User: The target is a chemoreceptor zinc-binding domain-containing protein from Cytophagales.

Target sequence: MNSQELKQDFESARIRHVHFKSRLRSFLFGNGGDEELLRDPELCSLGQWITSQLRGSGPYAHLPEARRFDQEHVRMHREASRLIDLYQAGRADEALTGFGPLQELADEMVGLLQTMEAKLRTEA

Starting antibody Fv: VH: QVQLQQSGPRLVRPSQTLSLTCAISGDSVSNRKVFWSWIRQSPSRGLEWLGRTYYQSSWKNDYAVSVKSRITVNPDTSRNQFTLQLNSVTPEDTALYYCARVDIETIAFDIWGQGTLVTVSS VL: QSALTQPASVSGSPGQSITISCTGTSSNPLLLIFVSWYQQHPDKAPKVLLYEAKERPSGVSSRFSGSKSGNTASLTISGLQAEDQADYHCSSFASVNSFVFGGGTKLTVL

Modelled complex:
Amino acid sequence: MNSQELKQDFESARIRHVHFKSRLRSFLFGNGGDEELLRDPELCSLGQWITSQLRGSGPYAHLPEARRFDQEHVRMHREASRLIDLYQAGRADEALTGFGPLQELADEMVGLLQTMEAKLRTEA
Amino acid sequence: QVQLQQSGPRLVRPSQTLSLTCAISGDSVSNRKVFWSWIRQSPSRGLEWLGRTYYQSSWKNDYAVSVKSRITVNPDTSRNQFTLQLNSVTPEDTALYYCARVDIETIAFDIWGQGTLVTVSS
Amino acid sequence: QSALTQPASVSGSPGQSITISCTGTSSNPLLLIFVSWYQQHPDKAPKVLLYEAKERPSGVSSRFSGSKSGNTASLTISGLQAEDQADYHCSSFASVNSFVFGGGTKLTVL
């Protein structure tokens, strides 16, 4: 995989990550949406990228950051489910307080993407 | 390109109703991913959020506690605009009034009207 | 008094970096979850500079950066320029149904 293809693939992952955060914000502000995509890491578009690129015979599965990113992604969906449960129980302010820690987790995941891309450039 | 154009009277007598209109171009007042807000600014209070209207399955409103008993913010889908009505005004309501859009993607006031200075005096 | 506290004024010389603080209260844990920053020149509407504490909208200079630690958000302006002279406001949700603004900070470029 050349340097440009690598950059485009990791930018795709970052975009999918941003889309997840956007959908969760929209849901928590009462805009609705498909909550199953927010709860289930296997249905999320970032989760599909993780499955194809970071697991099994995926091109990045050999990196230790791949397992860490996958685990943090699952944790992010567990936190999102907890916030959705709070919102649906009429505890919207409490749900919104949890978005701060979720944003910190999301930032760590962006850092892992940057680290993986940098390591792959040095392997070329 | 989204723009907000304000209109309404600039002088209002005490005890009357302040009415302002915010016309939207480049977006729909029914956009589900935004809130339509009114904010005012005065030297003594700085920027003060007054309230919002938005569409999420139905039309909804939220108002600042300080004005909740006197404020109404209404959408007008046929004219693609929204309005502010503030009843029973006093000289304390003299301020520069802004309409603004909040984008749910950013949770920020990303588009502002030009501002309308409203003076409340006899 | 606003739930978000900003210094009334700050000053700096061209080329310097300056930082403007926005401090919430510990009694409201929603404050500073969704911090945004606005620049307002005289006789102009505010313009968004940052959202979610540190994210820049398209078209905003990278000289503007943000951070958050504890109950304090910070706006940093690097490479200070004469056109940066303006009022700066922070904003946050105070509840799911309400917004608040800080008191504002007047930046003077010397």

Reply: All structures and binding changes here come from a computational assessment of predicted interfaces, not from measurement.

User: With H: and L: marking the sequentially numbered heavy and light chains, and target residues unprefixed, what does L:F34Y do?

Reply: It is expected to reduce affinity greatly. L:Phe34, in CDR-L1, rests against Arg25 and Phe99, whereas the mutant has no reliable placement on the target. Tyrosine adds only a hydroxyl, so the site may lack room for it or be unable to satisfy a buried polar group.

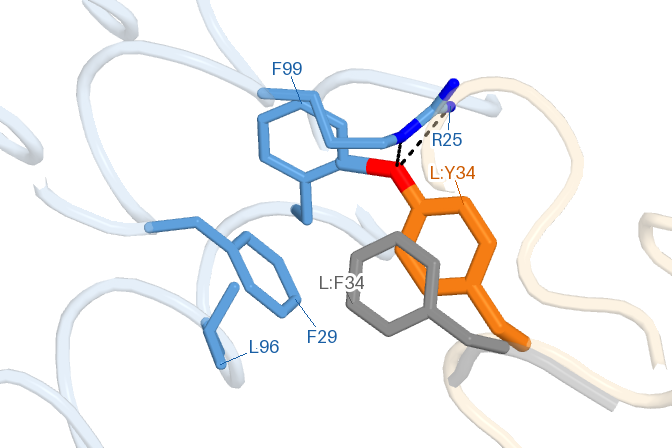
L:F34Y beside Arg25, Phe29, Leu96 and Phe99, with the old side chain gray, the new one orange and target residues blue. The close-ups each come from a single predicted structure, whose polar contacts are dashed; the discussion ignores those that don't recur across predictions.

User: What about H:K33S + H:E105D + L:V96L?

Reply: Predicted binding is much weaker. In the baseline, H:Lys33 only grazes Asn31, but H:Glu105 in CDR-H3 hydrogen-bonds to Ser22, and L:Val96 in CDR-L3 nestles among Phe29, Ala92 and Leu96. The mutant's pose is uncertain. Aspartate might fall short of Ser22, or leucine might crowd its neighbors, but the effects cannot be separated.

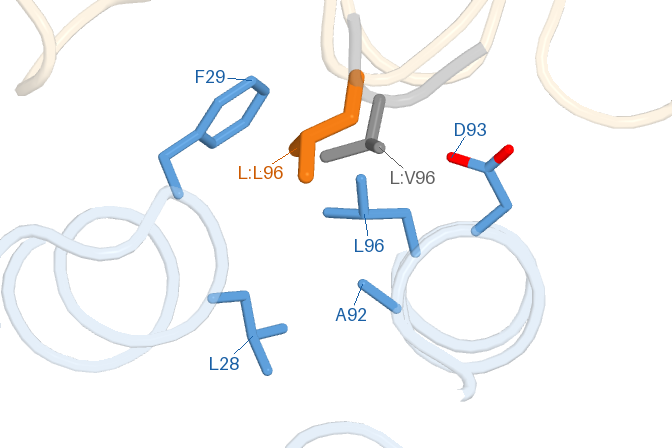
L:V96L with Phe29, Ala92, Asp93 and Leu96 of the target.

User: How does H:R32L fare?

Reply: It is predicted to be neutral, so the baseline stays. H:Arg32, in CDR-H1, hydrogen-bonds to Asn31 through both its backbone and its side chain. Leucine keeps only the backbone bond, which suggests that the side-chain bonds add little.

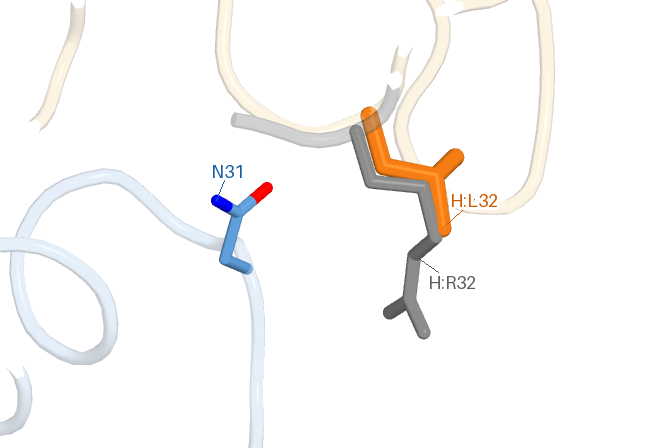
H:R32L next to Asn31.

User: And H:K33H + H:Q56Y + H:I107Y?

Reply: The calculation strongly disfavors this mutant. H:Gln56, in CDR-H2, hydrogen-bonds to the Phe29 backbone and lies against the loop residues Gly30 and Asn31, while H:Ile107 in CDR-H3 contacts Arg25 and Phe29. Aromatic rings may be too bulky here, although without a dependable pose no single mutation can be blamed.

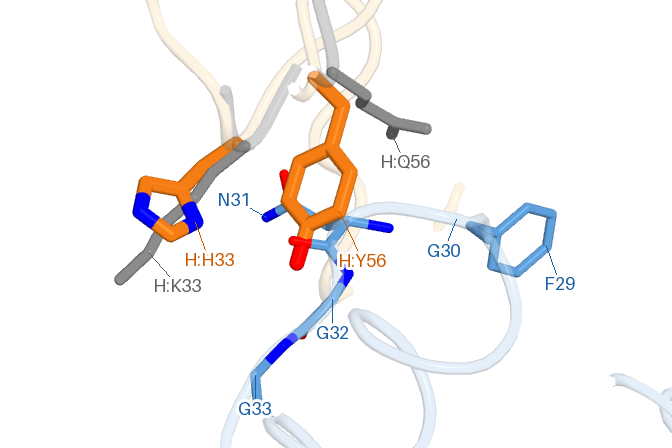
H:Q56Y and H:K33H overlaid on the baseline pose, near Phe29, Gly30 and Asn31.

User: What happens with H:R32S + H:E105Q + L:L30Y?

Reply: It is predicted to bind far worse. The original residues hydrogen-bond to Asn31 and Ser22 and, in the case of L:Leu30 in CDR-L1, lie along Asp93, Leu96 and Thr97. No clear binding mode emerges for the mutant. Losing the glutamate's charge or pressing a tyrosine against that helix could each contribute.

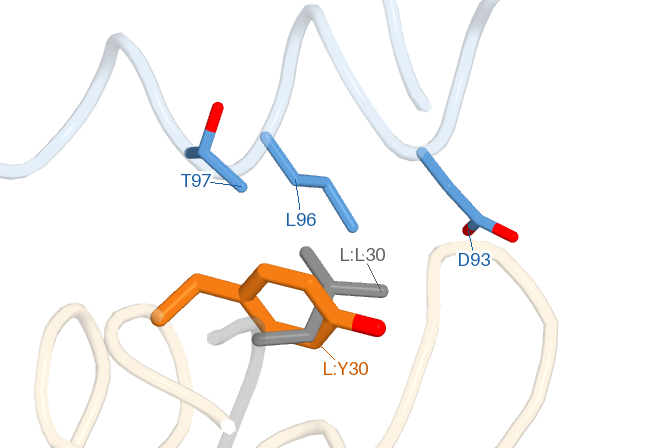
L:L30Y beside Asp93, Leu96 and Thr97.

User: What does H:F35T + H:I104V + L:L30I do?

Reply: A large loss of affinity is expected. In the baseline, H:Phe35 in CDR-H1 meets Phe29, H:Ile104 in CDR-H3 meets Ser26, and L:Leu30 covers the helix around Leu96. The mutations shrink the first two side chains and move the branch point of the third. That may loosen packing in several places, but the new contacts cannot be assigned with confidence.

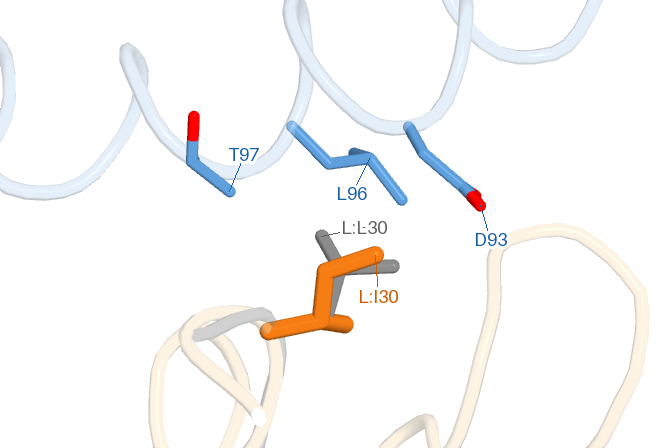
L:L30I with Asp93, Leu96 and Thr97.

User: How about H:E105Y alone?

Reply: It is predicted to be deleterious. H:Glu105 sits against Ser22 and hydrogen-bonds to it, while its backbone bonds to Arg25. The tyrosine mutant has no well-defined pose, so loss of the Ser22 bond is only a plausible explanation.

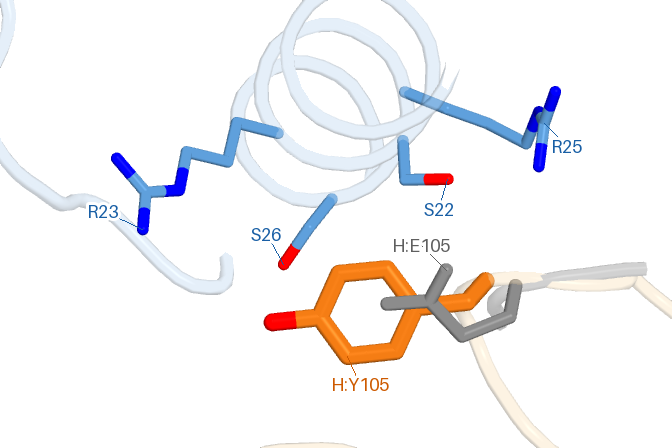
H:E105Y near Ser22, Arg23, Arg25 and Ser26.

User: What is the effect of L:I33V?

Reply: It is expected to enhance affinity, and this mutant becomes the baseline. L:Ile33, in CDR-L1, only brushes Leu96, Thr97, Phe99 and Gly100, whereas valine packs against Phe99. Being one carbon smaller, it may let the loop settle more comfortably on the helix. Meanwhile, H:Gln56 loses its packing with Asn31, and L:Leu30 with Asp93 and Thr97, so a better prediction need not preserve every contact.

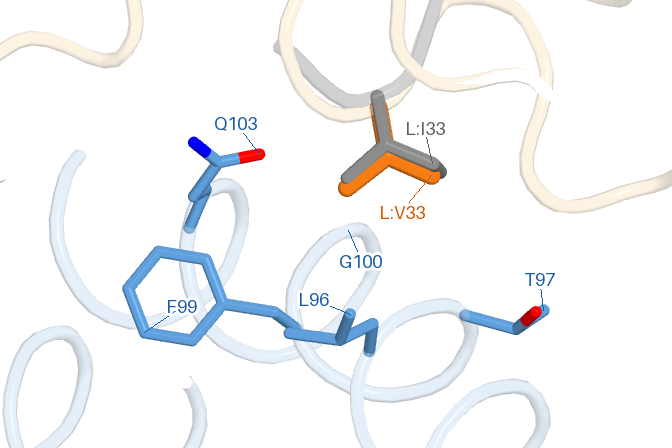
L:I33V alongside Leu96, Thr97, Phe99 and Gly100.

User: What does H:R32K do on that background?

Reply: Predicted binding is essentially unchanged, and arginine stays. In this baseline H:Arg32 makes only glancing contact with Asn31, as does lysine. Together with the leucine result, this suggests a tolerant position.

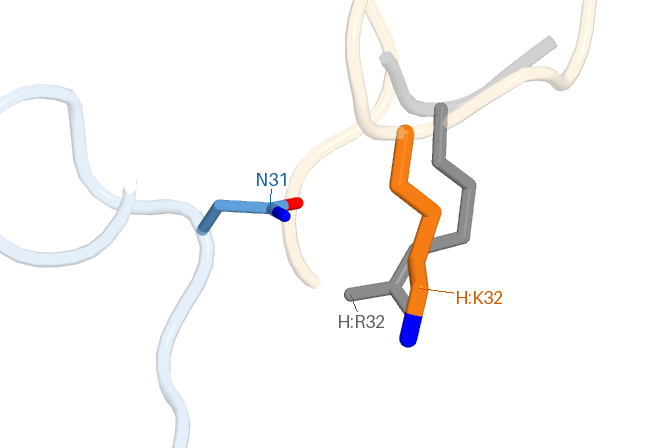
H:R32K beside Asn31.

User: And L:F34Y, with L:Val33 next door?

Reply: It is again strongly disfavored by the calculation. L:Phe34 is now surrounded by Arg25, Phe29, Leu96 and Phe99, and the tyrosine mutant still cannot be placed reliably. Shrinking the neighboring residue apparently does not help this largely nonpolar pocket accept a hydroxyl.

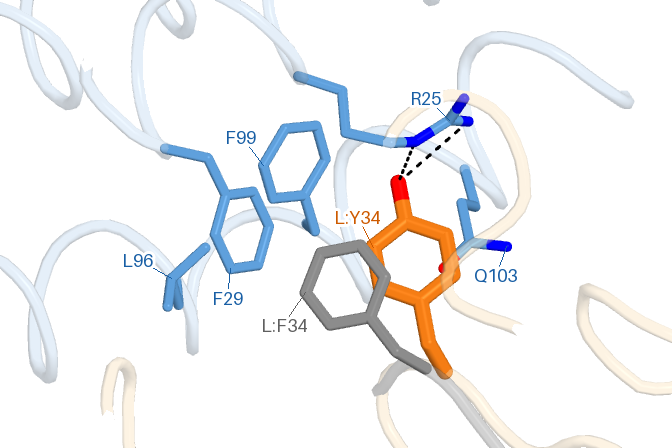
L:F34Y among Arg25, Phe29, Leu96, Phe99 and Gln103.

User: How does H:E105Y compare with this baseline?

Reply: It is predicted to bind worse. Tyrosine keeps the backbone bond to Arg25 but replaces the hydrogen bond to Ser22 with simple packing. Elsewhere, H:Arg32 gains a bond to the Asn31 backbone and L:Glu52 packs against Arg25, while L:Phe34 loses Phe29. The gains apparently fail to make up for the lost polar and aromatic contacts.

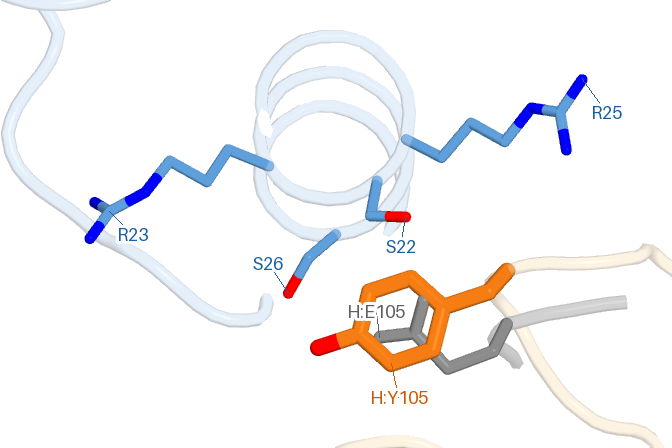
H:E105Y with Ser22, Arg23, Arg25 and Ser26.

User: What about L:L30K?

Reply: Predicted binding is weaker. Leucine contacts the target's Leu96, whereas lysine lies against Asp93 and Thr97 without forming a salt bridge. Gln103 gains packing from L:Glu52 and a hydrogen bond from L:Lys68, yet giving up the hydrophobic pairing of two leucines probably costs more.

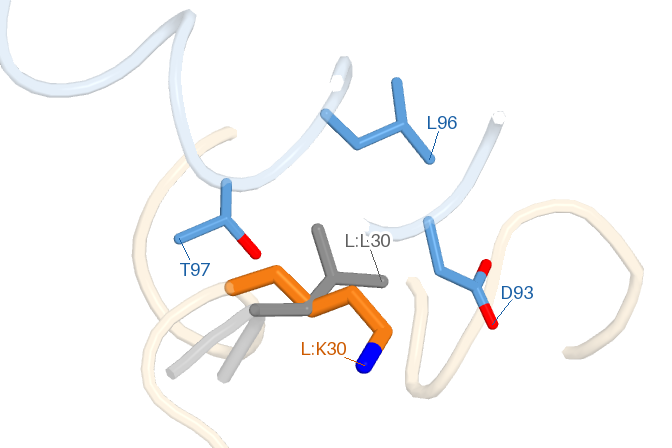
L:L30K near Asp93, Leu96 and Thr97.

User: And H:E105W?

Reply: This is expected to reduce affinity sharply. The baseline's bonds to Ser22 and Arg25 give way to an uncertain pose. Tryptophan is larger than tyrosine and fares worse, which is consistent with bulky rings being poor substitutes for a flexible hydrogen-bond acceptor here.

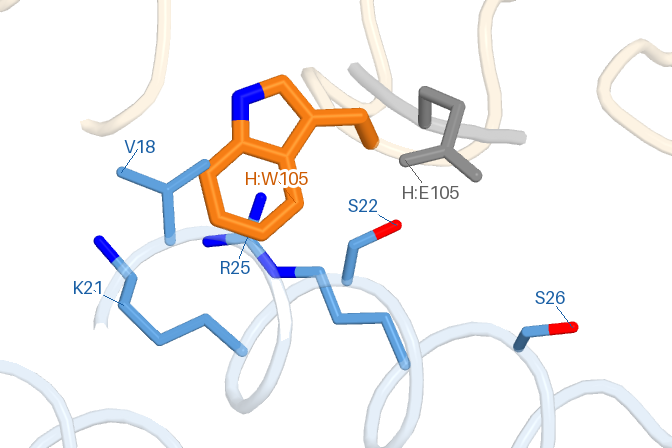
H:E105W beside Val18, Lys21, Ser22, Arg25 and Ser26.

User: What does H:Q56R do?

Reply: The calculation favors it, and it joins L:I33V in the baseline. Arginine keeps the hydrogen bond to the Phe29 backbone and the contact with Gly30, but drops glutamine's bond to Asn31. L:Phe34 also loses its packing with Arg25 and Phe29. These contacts do not explain the gain, though a positive side chain might suit the exposed backbone carbonyls where the target's helix ends.

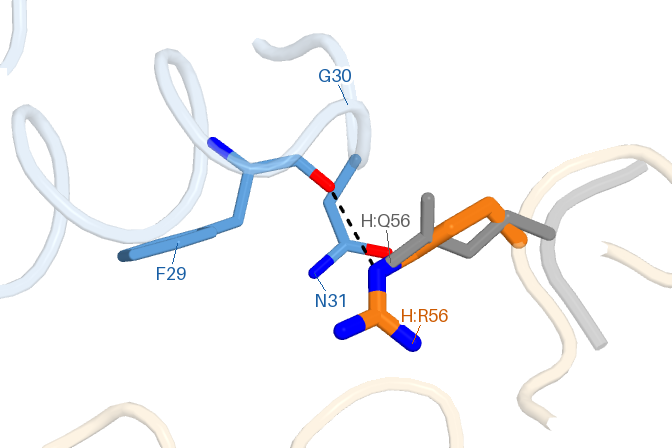
H:Q56R with Phe29, Gly30 and Asn31.

User: How does H:I107V + L:L30I + L:F34P fare?

Reply: It is predicted to be highly deleterious. All three original residues make hydrophobic contacts: H:Ile107 with Phe29, L:Leu30 with Leu96, and L:Phe34 with Leu96 and Phe99. The mutant yields no trustworthy pose. Proline removes the aromatic ring and restricts the backbone, making it a plausible cause, but its effect is not isolated.

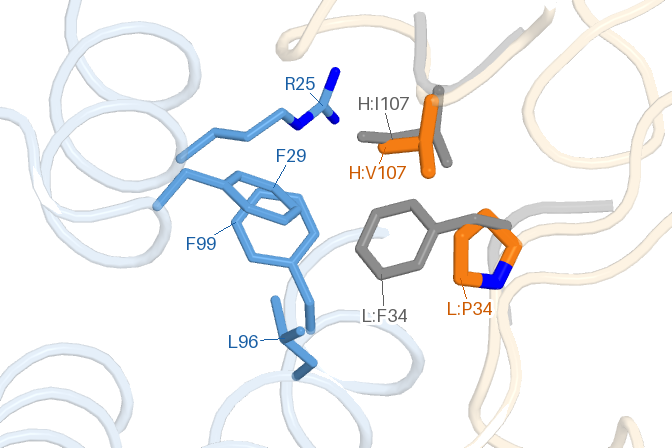
L:F34P and H:I107V overlaid on the baseline pose, with Arg25, Phe29, Leu96 and Phe99.

User: What about L:A53V + L:F93L + L:F99M?

Reply: Predicted binding is stronger, and all three mutations enter the baseline. In CDR-L3, L:Leu93 packs against Phe29 as the phenylalanine does. Neither L:53 in CDR-L2 nor L:99 in CDR-L3 touches the target consistently, before or after, while H:Arg32 gains a bond to the Asn31 backbone. Repacking within the antibody may adjust the loops, but no single mutation can take the credit.

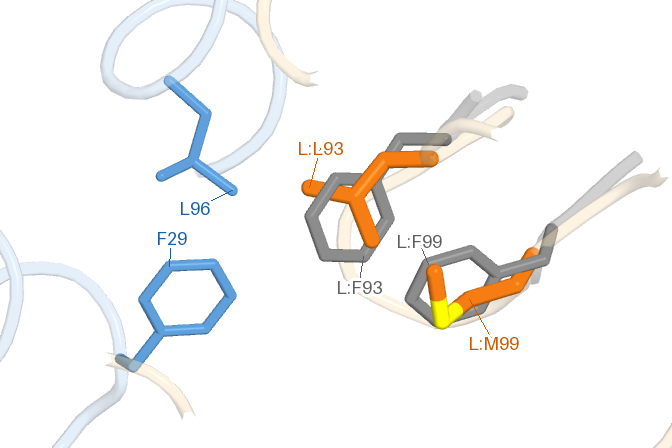
L:F93L and L:F99M with the target's Phe29 and Leu96.

User: And H:K33E + H:F35Y + L:F34E?

Reply: This mutant is predicted to bind much worse. L:Glu34 forms a salt bridge with Arg25 but gives up the packing with Leu96 and Phe99. H:Tyr35 scarcely reaches Phe29, and H:Glu33 loses lysine's faint contacts with Ser26 and Asn31. H:Arg32 also loses its bonds to Asn31, although H:Arg56 and H:Ile104 pick up that residue and H:Ile107 gains Arg25. The new contacts seem a poor trade for the hydrophobic packing, though each mutation's share is unknown.

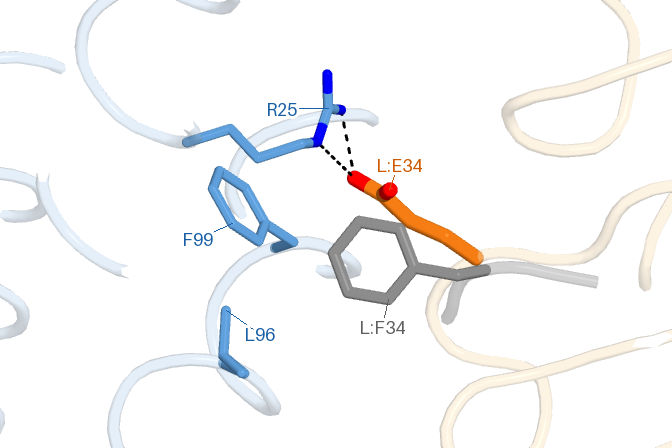
L:F34E beside Arg25, Leu96 and Phe99.

User: Which design ranks highest overall?

Reply: The one carrying H:Q56R + L:I33V + L:A53V + L:F93L + L:F99M. It is predicted to bind far better than the starting antibody, and its interface is modelled with confidence.

Its sequence: VH: QVQLQQSGPRLVRPSQTLSLTCAISGDSVSNRKVFWSWIRQSPSRGLEWLGRTYYRSSWKNDYAVSVKSRITVNPDTSRNQFTLQLNSVTPEDTALYYCARVDIETIAFDIWGQGTLVTVSS VL: QSALTQPASVSGSPGQSITISCTGTSSNPLLLVFVSWYQQHPDKAPKVLLYEVKERPSGVSSRFSGSKSGNTASLTISGLQAEDQADYHCSSLASVNSMVFGGGTKLTVL

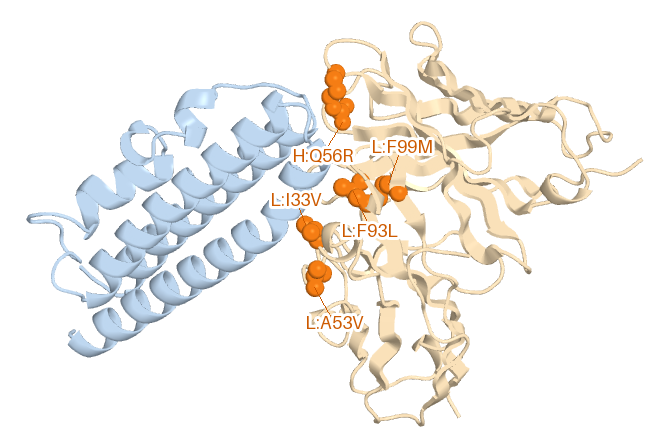
The whole final complex, with the target pale blue, the binder pale orange and side chains that differ from the start as orange spheres.

User: What does this target want from a binder?

Reply: The predictions favor closely fitted nonpolar side chains over Phe29, Leu96 and Phe99. H:Phe35, H:Ile104, H:Ile107 and L:Leu93 gather around Phe29, while L:Leu30, L:Phe34 and L:Val96 cover Leu96, and L:Phe34 also reaches Phe99. Single mutations support phenylalanine over tyrosine at L:34, leucine over lysine at L:30, and valine over isoleucine at L:33, which in the final model joins L:Pro29 against Thr97.

Around that patch, the calculation favors glutamate at H:105 for Ser22 and arginine at H:56 for the Phe29 backbone. L:Glu52 and L:Lys54 form salt bridges with Arg25 and Asp107, respectively, though no mutant tests them. H:32 accepts leucine or lysine with little predicted change.

The predictions argue against aromatic bulk at H:105, an added hydroxyl at L:34, and trading hydrophobic contacts for charged side chains, even where a salt bridge can form.